Substitutions in a minibinder against RidA

The target was the enamine deaminase RidA from Alphaproteobacteria.

Target sequence: MLKLSNPNTLPAPPSNYSHIVEISEGSRMAFISGQVGVRTDGSCSSDFSEQVEQTLHNLLEALTAVDMKITDLVRLNAYITTEGDVTKFRDIRDRWALGHAAASTLVVVAALAGPAWQVEIEAVAAK

Starting minibinder sequence: NEEFEELKEIVRSRGMDGLTPLDKSMIRQVIELVEEAMEEGDDDAARRLIAAFRELLVDVYNI

Co-folded model of the target and the binder:
Amino acid sequence: MLKLSNPNTLPAPPSNYSHIVEISEGSRMAFISGQVGVRTDGSCSSDFSEQVEQTLHNLLEALTAVDMKITDLVRLNAYITTEGDVTKFRDIRDRWALGHAAASTLVVVAALAGPAWQVEIEAVAAK
Amino acid sequence: NEEFEELKEIVRSRGMDGLTPLDKSMIRQVIELVEEAMEEGDDDAARRLIAAFRELLVDVYNI
């Protein structure tokens, strides 16, 4: 069971995440490589929102493969290439999270490894 | 839980054929999460997850 917390000595999180996520002793952990908006046939939409949705779907597939769920997410690290897309990313991520406020980092980077990629998300899960 | 059963009935009657792969996966996950919370007797988690399920269906089905 994960323990999510926001100490009163820290400012309230400005979006849907927790400052701290603790895992229980004896939990198994999964480290999930960065997912991108590439479909199983290798295609990638040019639309940012469609890439985010595909990336999050791929993350769910990875969790399912190791018998974990969204509520087992300890943290997400998200990398996007366009500052103007921050709000759109957060809206889609929050809809996807089903109220689970994992630890979170979101940064705007100059580029990702594939020239078409506009978002990448890596994760840690535990249960 | 009466609301959880009502939400599941909405999914059954509306179907999922027109939904995105992400929406289908989220619906499947939230149902399993509610069932797990109820089986474990975690009433607070079940209540929060049922609320999340409701919000998801409002958004997905525009109801």

No experiment stood behind these structures or binding outcomes; all were computed predictions.

Step 1. With R28H, D59S and V60L, the binder's predicted grip on the target neither tightened nor loosened appreciably. Binder Asp59 had formed a salt bridge with target Arg95, which the shorter, neutral serine only grazed. Binder Val60 had brushed the same arginine, whereas leucine made no lasting contact, and position 28 stayed off the interface. The salt bridge therefore seemed dispensable here, unless the other substitutions made up for it. The starting design remained the parent, the best design so far and the basis for the next step.

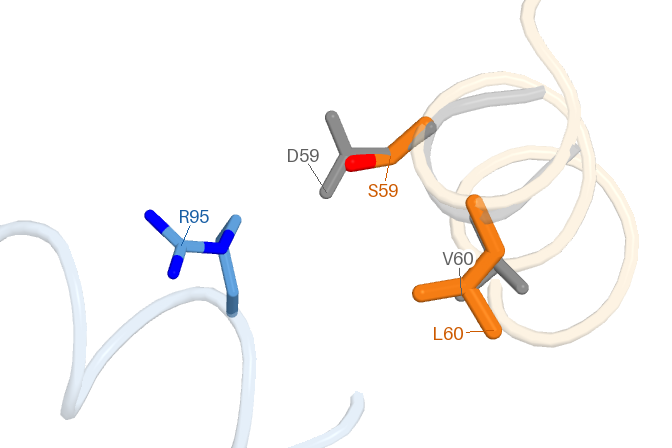
Binder substitutions D59S and V60L beside target Arg95, with old side chains in gray, new ones in orange and target residues in blue. The close-ups each come from a single predicted structure, whose polar contacts are dashed; the discussion ignores those that don't recur across predictions.

Step 2. The variant carrying L33A and A45K showed better predicted binding than the parent. Binder Leu33, on the second helix, had rested against target Lys69 and Thr71, which alanine scarcely reached. On the third helix, binder Lys45 met target Thr71, where Ala45 had made no lasting contact. Binder Ser25 and Gln29 also gained contact with target Leu60, and Gln29 hydrogen-bonded to target Thr64. A smaller residue at 33 may have let the helix settle closer, but neither substitution was tested alone. Both were carried forward.

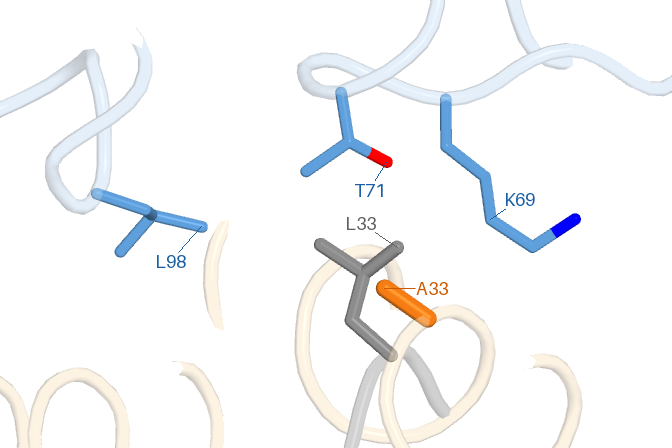
Binder substitution L33A with target Lys69, Thr71 and Leu98.

Step 3. If tested, T20K was expected to come out ahead of the parent. Binder Thr20, in the loop before the second helix, had no stable partner on the target. Lysine, with its long chain and positive tip, reached target Glu53 and formed a salt bridge. That new charge pair was the likely source of the gain, and it cost no existing contact. Lys20 was kept.

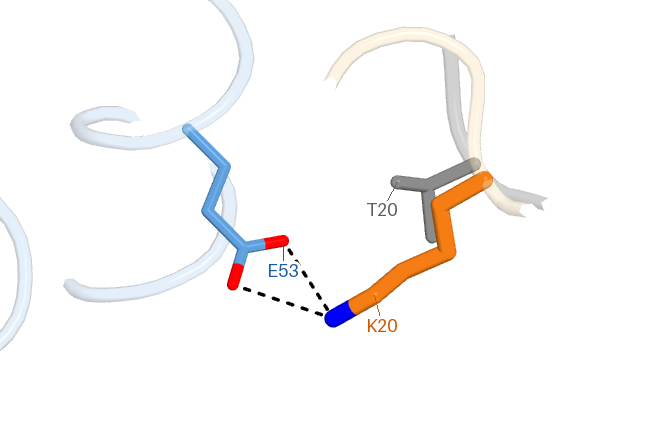
Binder substitution T20K with target Glu53.

Step 4. By the model's reckoning, the variant with D23N, S25A and Q29E was a far weaker binder than the parent. Replacing binder Asp23 with neutral asparagine removed a salt bridge to target Arg95, and alanine at 25 lacked the hydroxyl that had hydrogen-bonded to target His57. Binder Glu29 kept the glutamine's contacts with target Leu60, Lys69 and Ile70, but placed a charge beside nonpolar side chains. Binder Glu32 also lost contact with target Lys69. Any of these changes could have contributed, and all three substitutions were discarded.

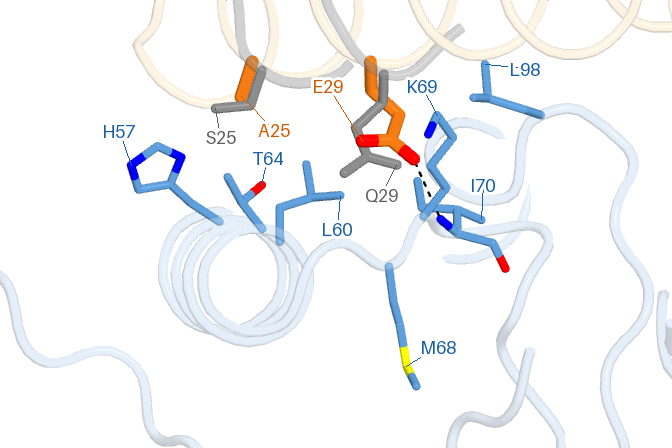
Binder substitutions Q29E and S25A with target residues including His57, Leu60, Lys69 and Ile70.

Step 5. For Q29H, the computed binding verdict was favorable. Binder Gln29 had lain against target Leu60, Lys69 and Ile70 and hydrogen-bonded to the Ile70 backbone. Histidine preserved that bond, added others to target Thr64 and the backbone of target Leu60, and reached target Leu63. Binder Glu36 also came against target Lys69. The imidazole ring offered both a flat packing surface and hydrogen-bonding nitrogens, which plausibly suited this partly polar, partly nonpolar site. His29 became part of the parent.

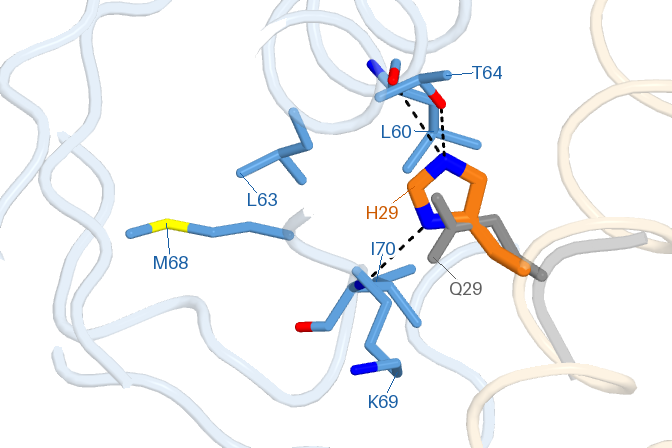
Binder substitution Q29H with target residues including Leu60, Leu63, Thr64 and Ile70.

Step 6. With S25A, M26L and R48M, the modelled grip on the target tightened. Binder Met26 had touched target Trp96 and Leu98, while the branched, less flexible leucine engaged only Trp96. Binder Met48 lay against target Gly99, where Arg48 had found no lasting partner. Binder Ala25 gave up the serine's hydrogen bond to target His57, and binder Pro21 lost contact with that histidine too. Binder His29 traded its Leu63 contact and Leu60 backbone bond on the target for packing against Ile70, and binder Ala33 settled against target Lys69. Better nonpolar fit may have outweighed the lost hydrogen bonds, though no single substitution could be credited. All three were carried forward.

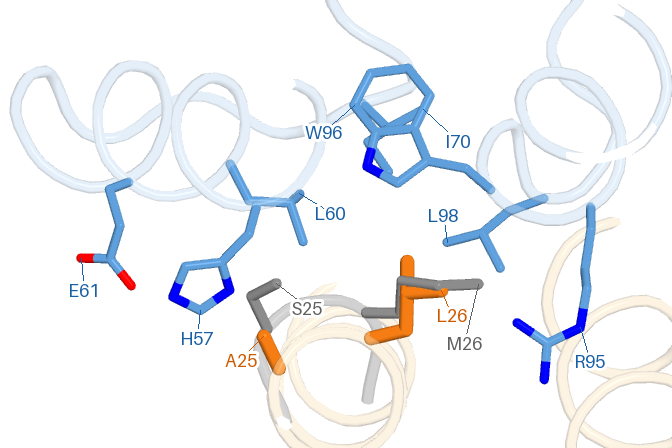
Binder substitutions M26L and S25A with target residues including His57, Leu60, Trp96 and Leu98.

Step 7. The L26K variant showed much poorer predicted binding than the parent. Binder Lys26 still lay against target Trp96, as leucine had, but it brought a positive charge to a hydrophobic site near target Arg95. The salt bridge between that arginine and binder Asp23 disappeared. Partly burying a charge was probably costly, and gains elsewhere, including a hydrogen bond from binder His29 to target Thr64, did not compensate. Leu26 stayed.

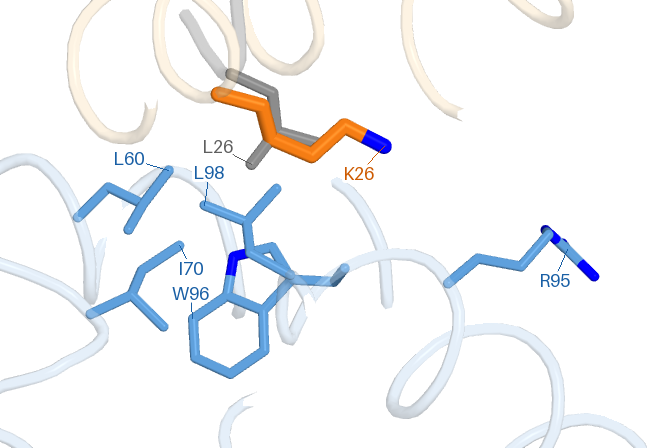
Binder substitution L26K with target Leu60, Ile70, Arg95, Trp96 and Leu98.

Step 8. Put to a test, A52G was expected to finish about level with the parent. The methyl group of binder Ala52, on the third helix, had rested on target Leu98, which glycine hardly touched. Binder Leu49 picked up a contact with Leu98, perhaps offsetting the loss. With no clear gain, the parent kept Ala52.

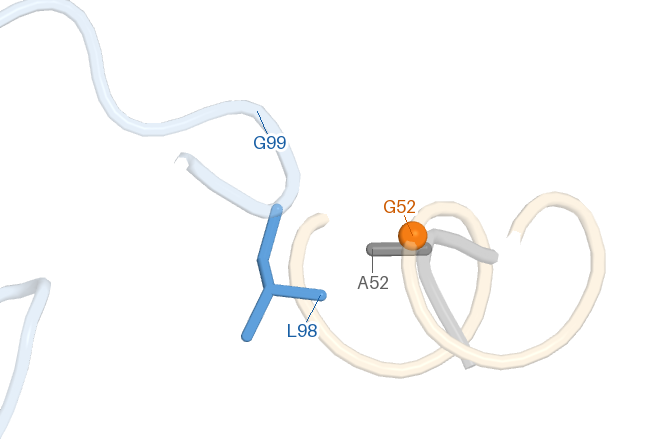
Binder substitution A52G with target Leu98 and Gly99.

Step 9. The model rated the A33L variant a far weaker binder than the parent. Restoring the original leucine kept the alanine's contact with target Lys69 and added one with target Thr71. However, binder Leu49 lost its own contact with Thr71, and binder Glu36 lost a salt bridge to target Lys127. The larger side chain apparently gained its contact at its neighbors' expense. This isolated reversal supported the idea that the position favored a small residue, and Ala33 was retained.

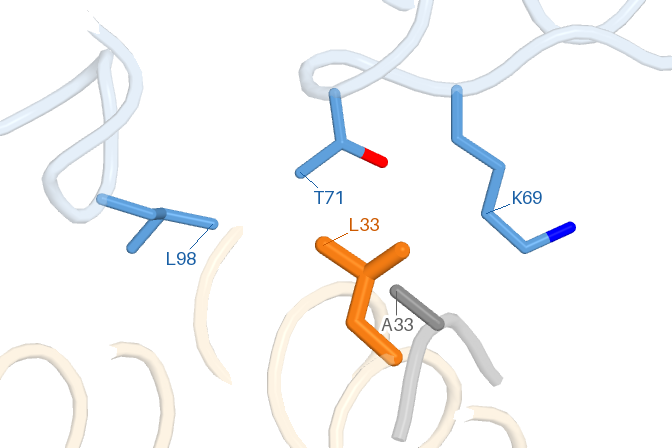
Binder substitution A33L with target Lys69, Thr71 and Leu98.

Step 10. For L22M, A25Q and A33Q together, the predicted binding verdict was strongly unfavorable. Binder Leu22 had nestled among target Glu53, Leu56, His57 and Trp96; methionine exchanged the His57 contact for one with target Ile92. Binder Gln25 reached farther than alanine, hydrogen-bonding to Glu61 and the His57 backbone on the target, and binder Gln33 bonded to target Thr71. Meanwhile, binder Glu36, Met48 and Leu49 lost their respective contacts with target Lys127, Gly99 and Thr71. The losses resembled those with Leu33 and suggested crowding, though the three effects could not be separated. The parent was unchanged.

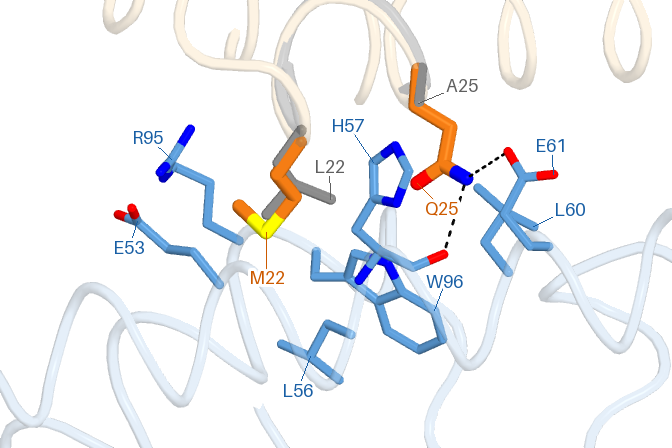
Binder substitutions L22M and A25Q with target residues including Glu53, Leu56, His57, Glu61 and Trp96.

Step 11. With H29D and D59S, the predicted grip loosened sharply. Binder Asp29 still touched target Leu60, Lys69 and Ile70 but lacked the histidine's hydrogen bond to the Ile70 backbone. At binder position 59, the salt bridge to target Arg95 became a hydrogen bond, and binder Met48 came away from target Gly99. Because D59S had been tolerated in step 1, the short, charged Asp29 was the likelier cause, although the parent and accompanying substitutions differed. Neither was kept.

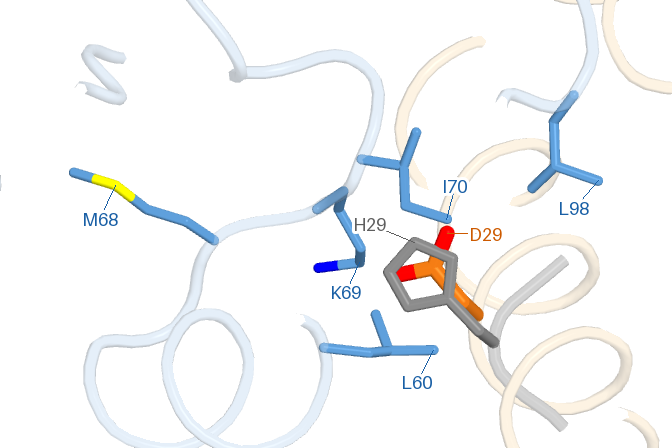
Binder substitution H29D with target residues including Leu60, Lys69 and Ile70.

Step 12. The variant combining L26M, H29E and D43P showed much poorer computed binding. Binder Met26 kept the contact with target Trp96, and binder Glu29 kept the histidine's partners. Position 43 stayed clear of the target, but binder Leu49 lost contact with target Thr71. The contacts explained little of so large a drop. The charge at 29, or an effect of proline on the third helix, might have contributed. All three were dropped.

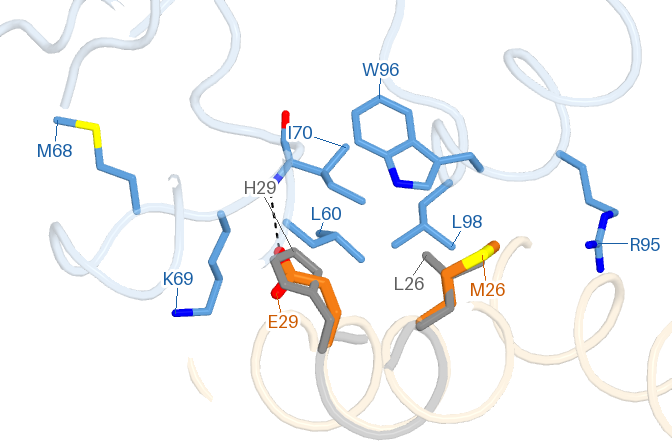
Binder substitutions H29E and L26M with target residues including Leu60, Lys69, Ile70 and Trp96.

Step 13. In a test, R47A was predicted to come out roughly even with the parent. Neither arginine nor alanine at this position on the binder's third helix held a contact with the target, which probably explained why removing a long, charged side chain mattered so little. Arg47 remained.

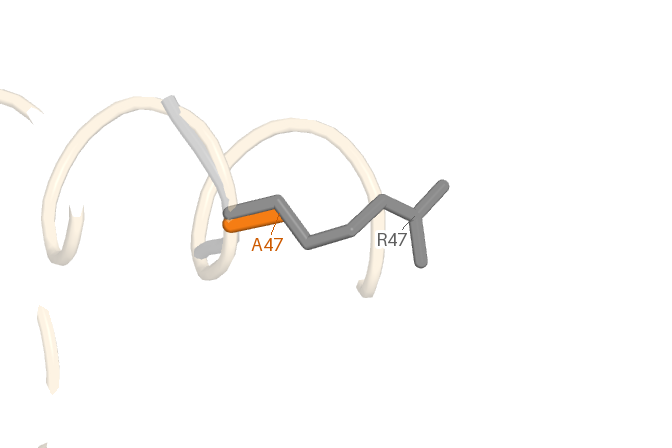
Binder substitution R47A, with no target residue near enough to be drawn.

Step 14. As modelled, the variant with A33Q, M48W and V60M was a much weaker binder than the parent. Binder Gln33 added hydrogen bonds to target Thr71. Binder Trp48 spread over target Thr71, Gly99 and His100, where methionine had met only Gly99, while binder Met60, like valine, merely skimmed target Arg95. Binder Leu49 again lost its hold on Thr71. Two larger side chains around that threonine may have spoiled the fit despite their added contacts. The variant was set aside.

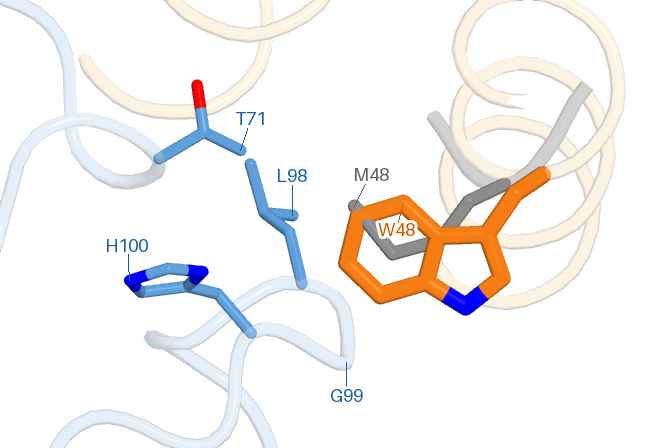
Binder substitution M48W with target Thr71, Leu98, Gly99 and His100.

Step 15. For A51R, the predicted binding verdict was neutral. Binder Ala51 made no persistent contact with the target, although its neighbor Ala52 did, and the longer arginine found no partner either. The turn of the helix presumably pointed this position away from the interface. The parent kept Ala51.

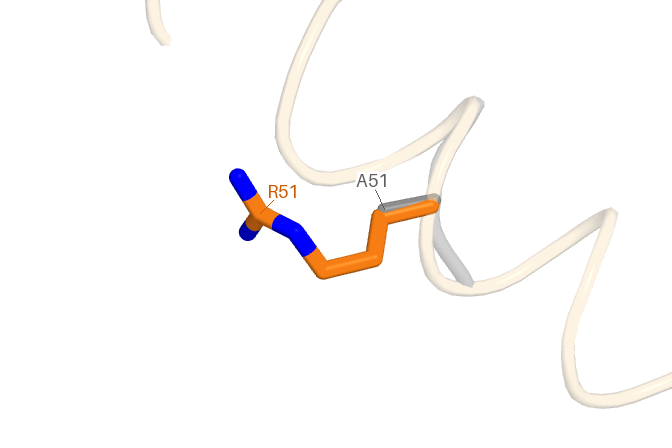
Binder substitution A51R, with no target residue within drawing range.

Step 16. With E36N, the computed grip on the target loosened. Binder Glu36, on the second helix, had formed salt bridges with target Lys69 and Lys127. The shorter, uncharged asparagine made neither and only brushed Lys69. Binder Glu32 took up a salt bridge with Lys69, but this apparently could not replace a carboxylate placed to reach both lysines. Glu36 stayed.

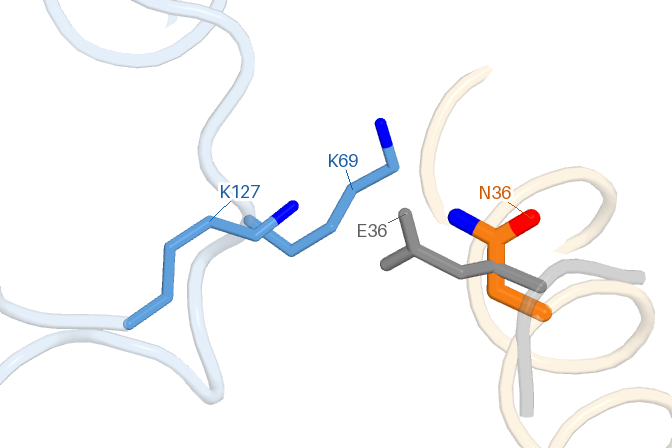
Binder substitution E36N with target Lys69 and Lys127.

Step 17. The H29E variant showed poorer predicted binding than the parent. Binder Glu29 touched target Leu60, Lys69 and Ile70 and hydrogen-bonded to the Ile70 backbone, just as histidine had, so the contacts alone did not explain the result. The cost of stripping water from a carboxylate was a plausible reason, consistent with every acidic variant at this position. The drop was smaller than in step 12, suggesting that the accompanying substitutions there had added harm. His29 was retained.

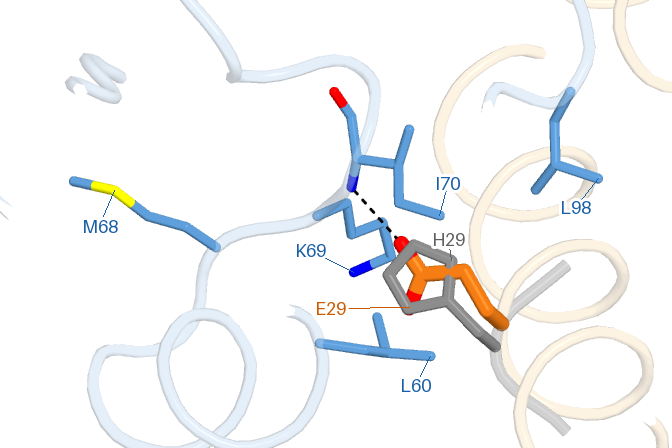
Binder substitution H29E with target Leu60, Met68, Lys69, Ile70 and Leu98.

The best design overall emerged from step 6 and carried T20K, S25A, M26L, Q29H, L33A, A45K and R48M. It was predicted to bind far better than the starting design, and its interface was modelled with confidence.

Final minibinder sequence: NEEFEELKEIVRSRGMDGLKPLDKALIRHVIEAVEEAMEEGDDDKARMLIAAFRELLVDVYNI

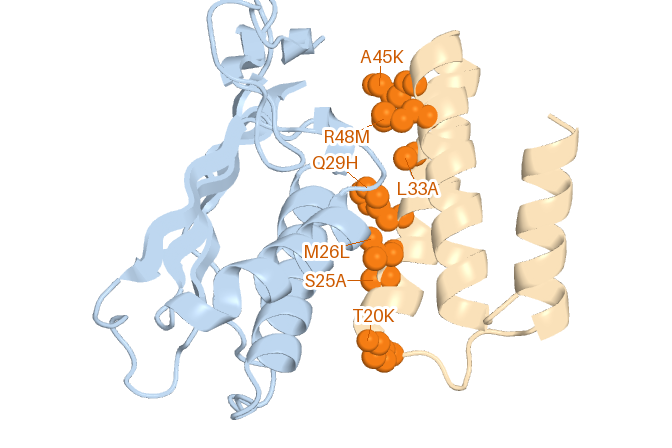
The final complex, with the target in pale blue, the binder in pale orange and side chains that differ from the start as orange spheres.

The predictions favored a hydrophobic center, with binder Leu22 and Leu26 against target Trp96 and binder Val30 and Ala52 against target Leu98. Beside it, they preferred histidine at binder position 29, hydrogen-bonded to the backbone of target Ile70, and a small alanine at 33. Complementary charges surrounded this center: binder Lys20 paired with target Glu53, binder Glu36 with target Lys69 and Lys127, and binder Asp23 and Asp59 with target Arg95, though Asp59 seemed replaceable. On the binder's third helix, Lys45 and Leu49 covered target Thr71, and Met48 covered target Gly99.

The predictions disfavored lysine at binder position 26, acidic residues at 29, larger residues at 33 and loss of the carboxylate at 36. Substitutions at 47 and 51, off the interface, made little difference. Added hydrogen bonds or bulk did not improve predicted binding in the variants where binder Leu49 lost its contact with target Thr71.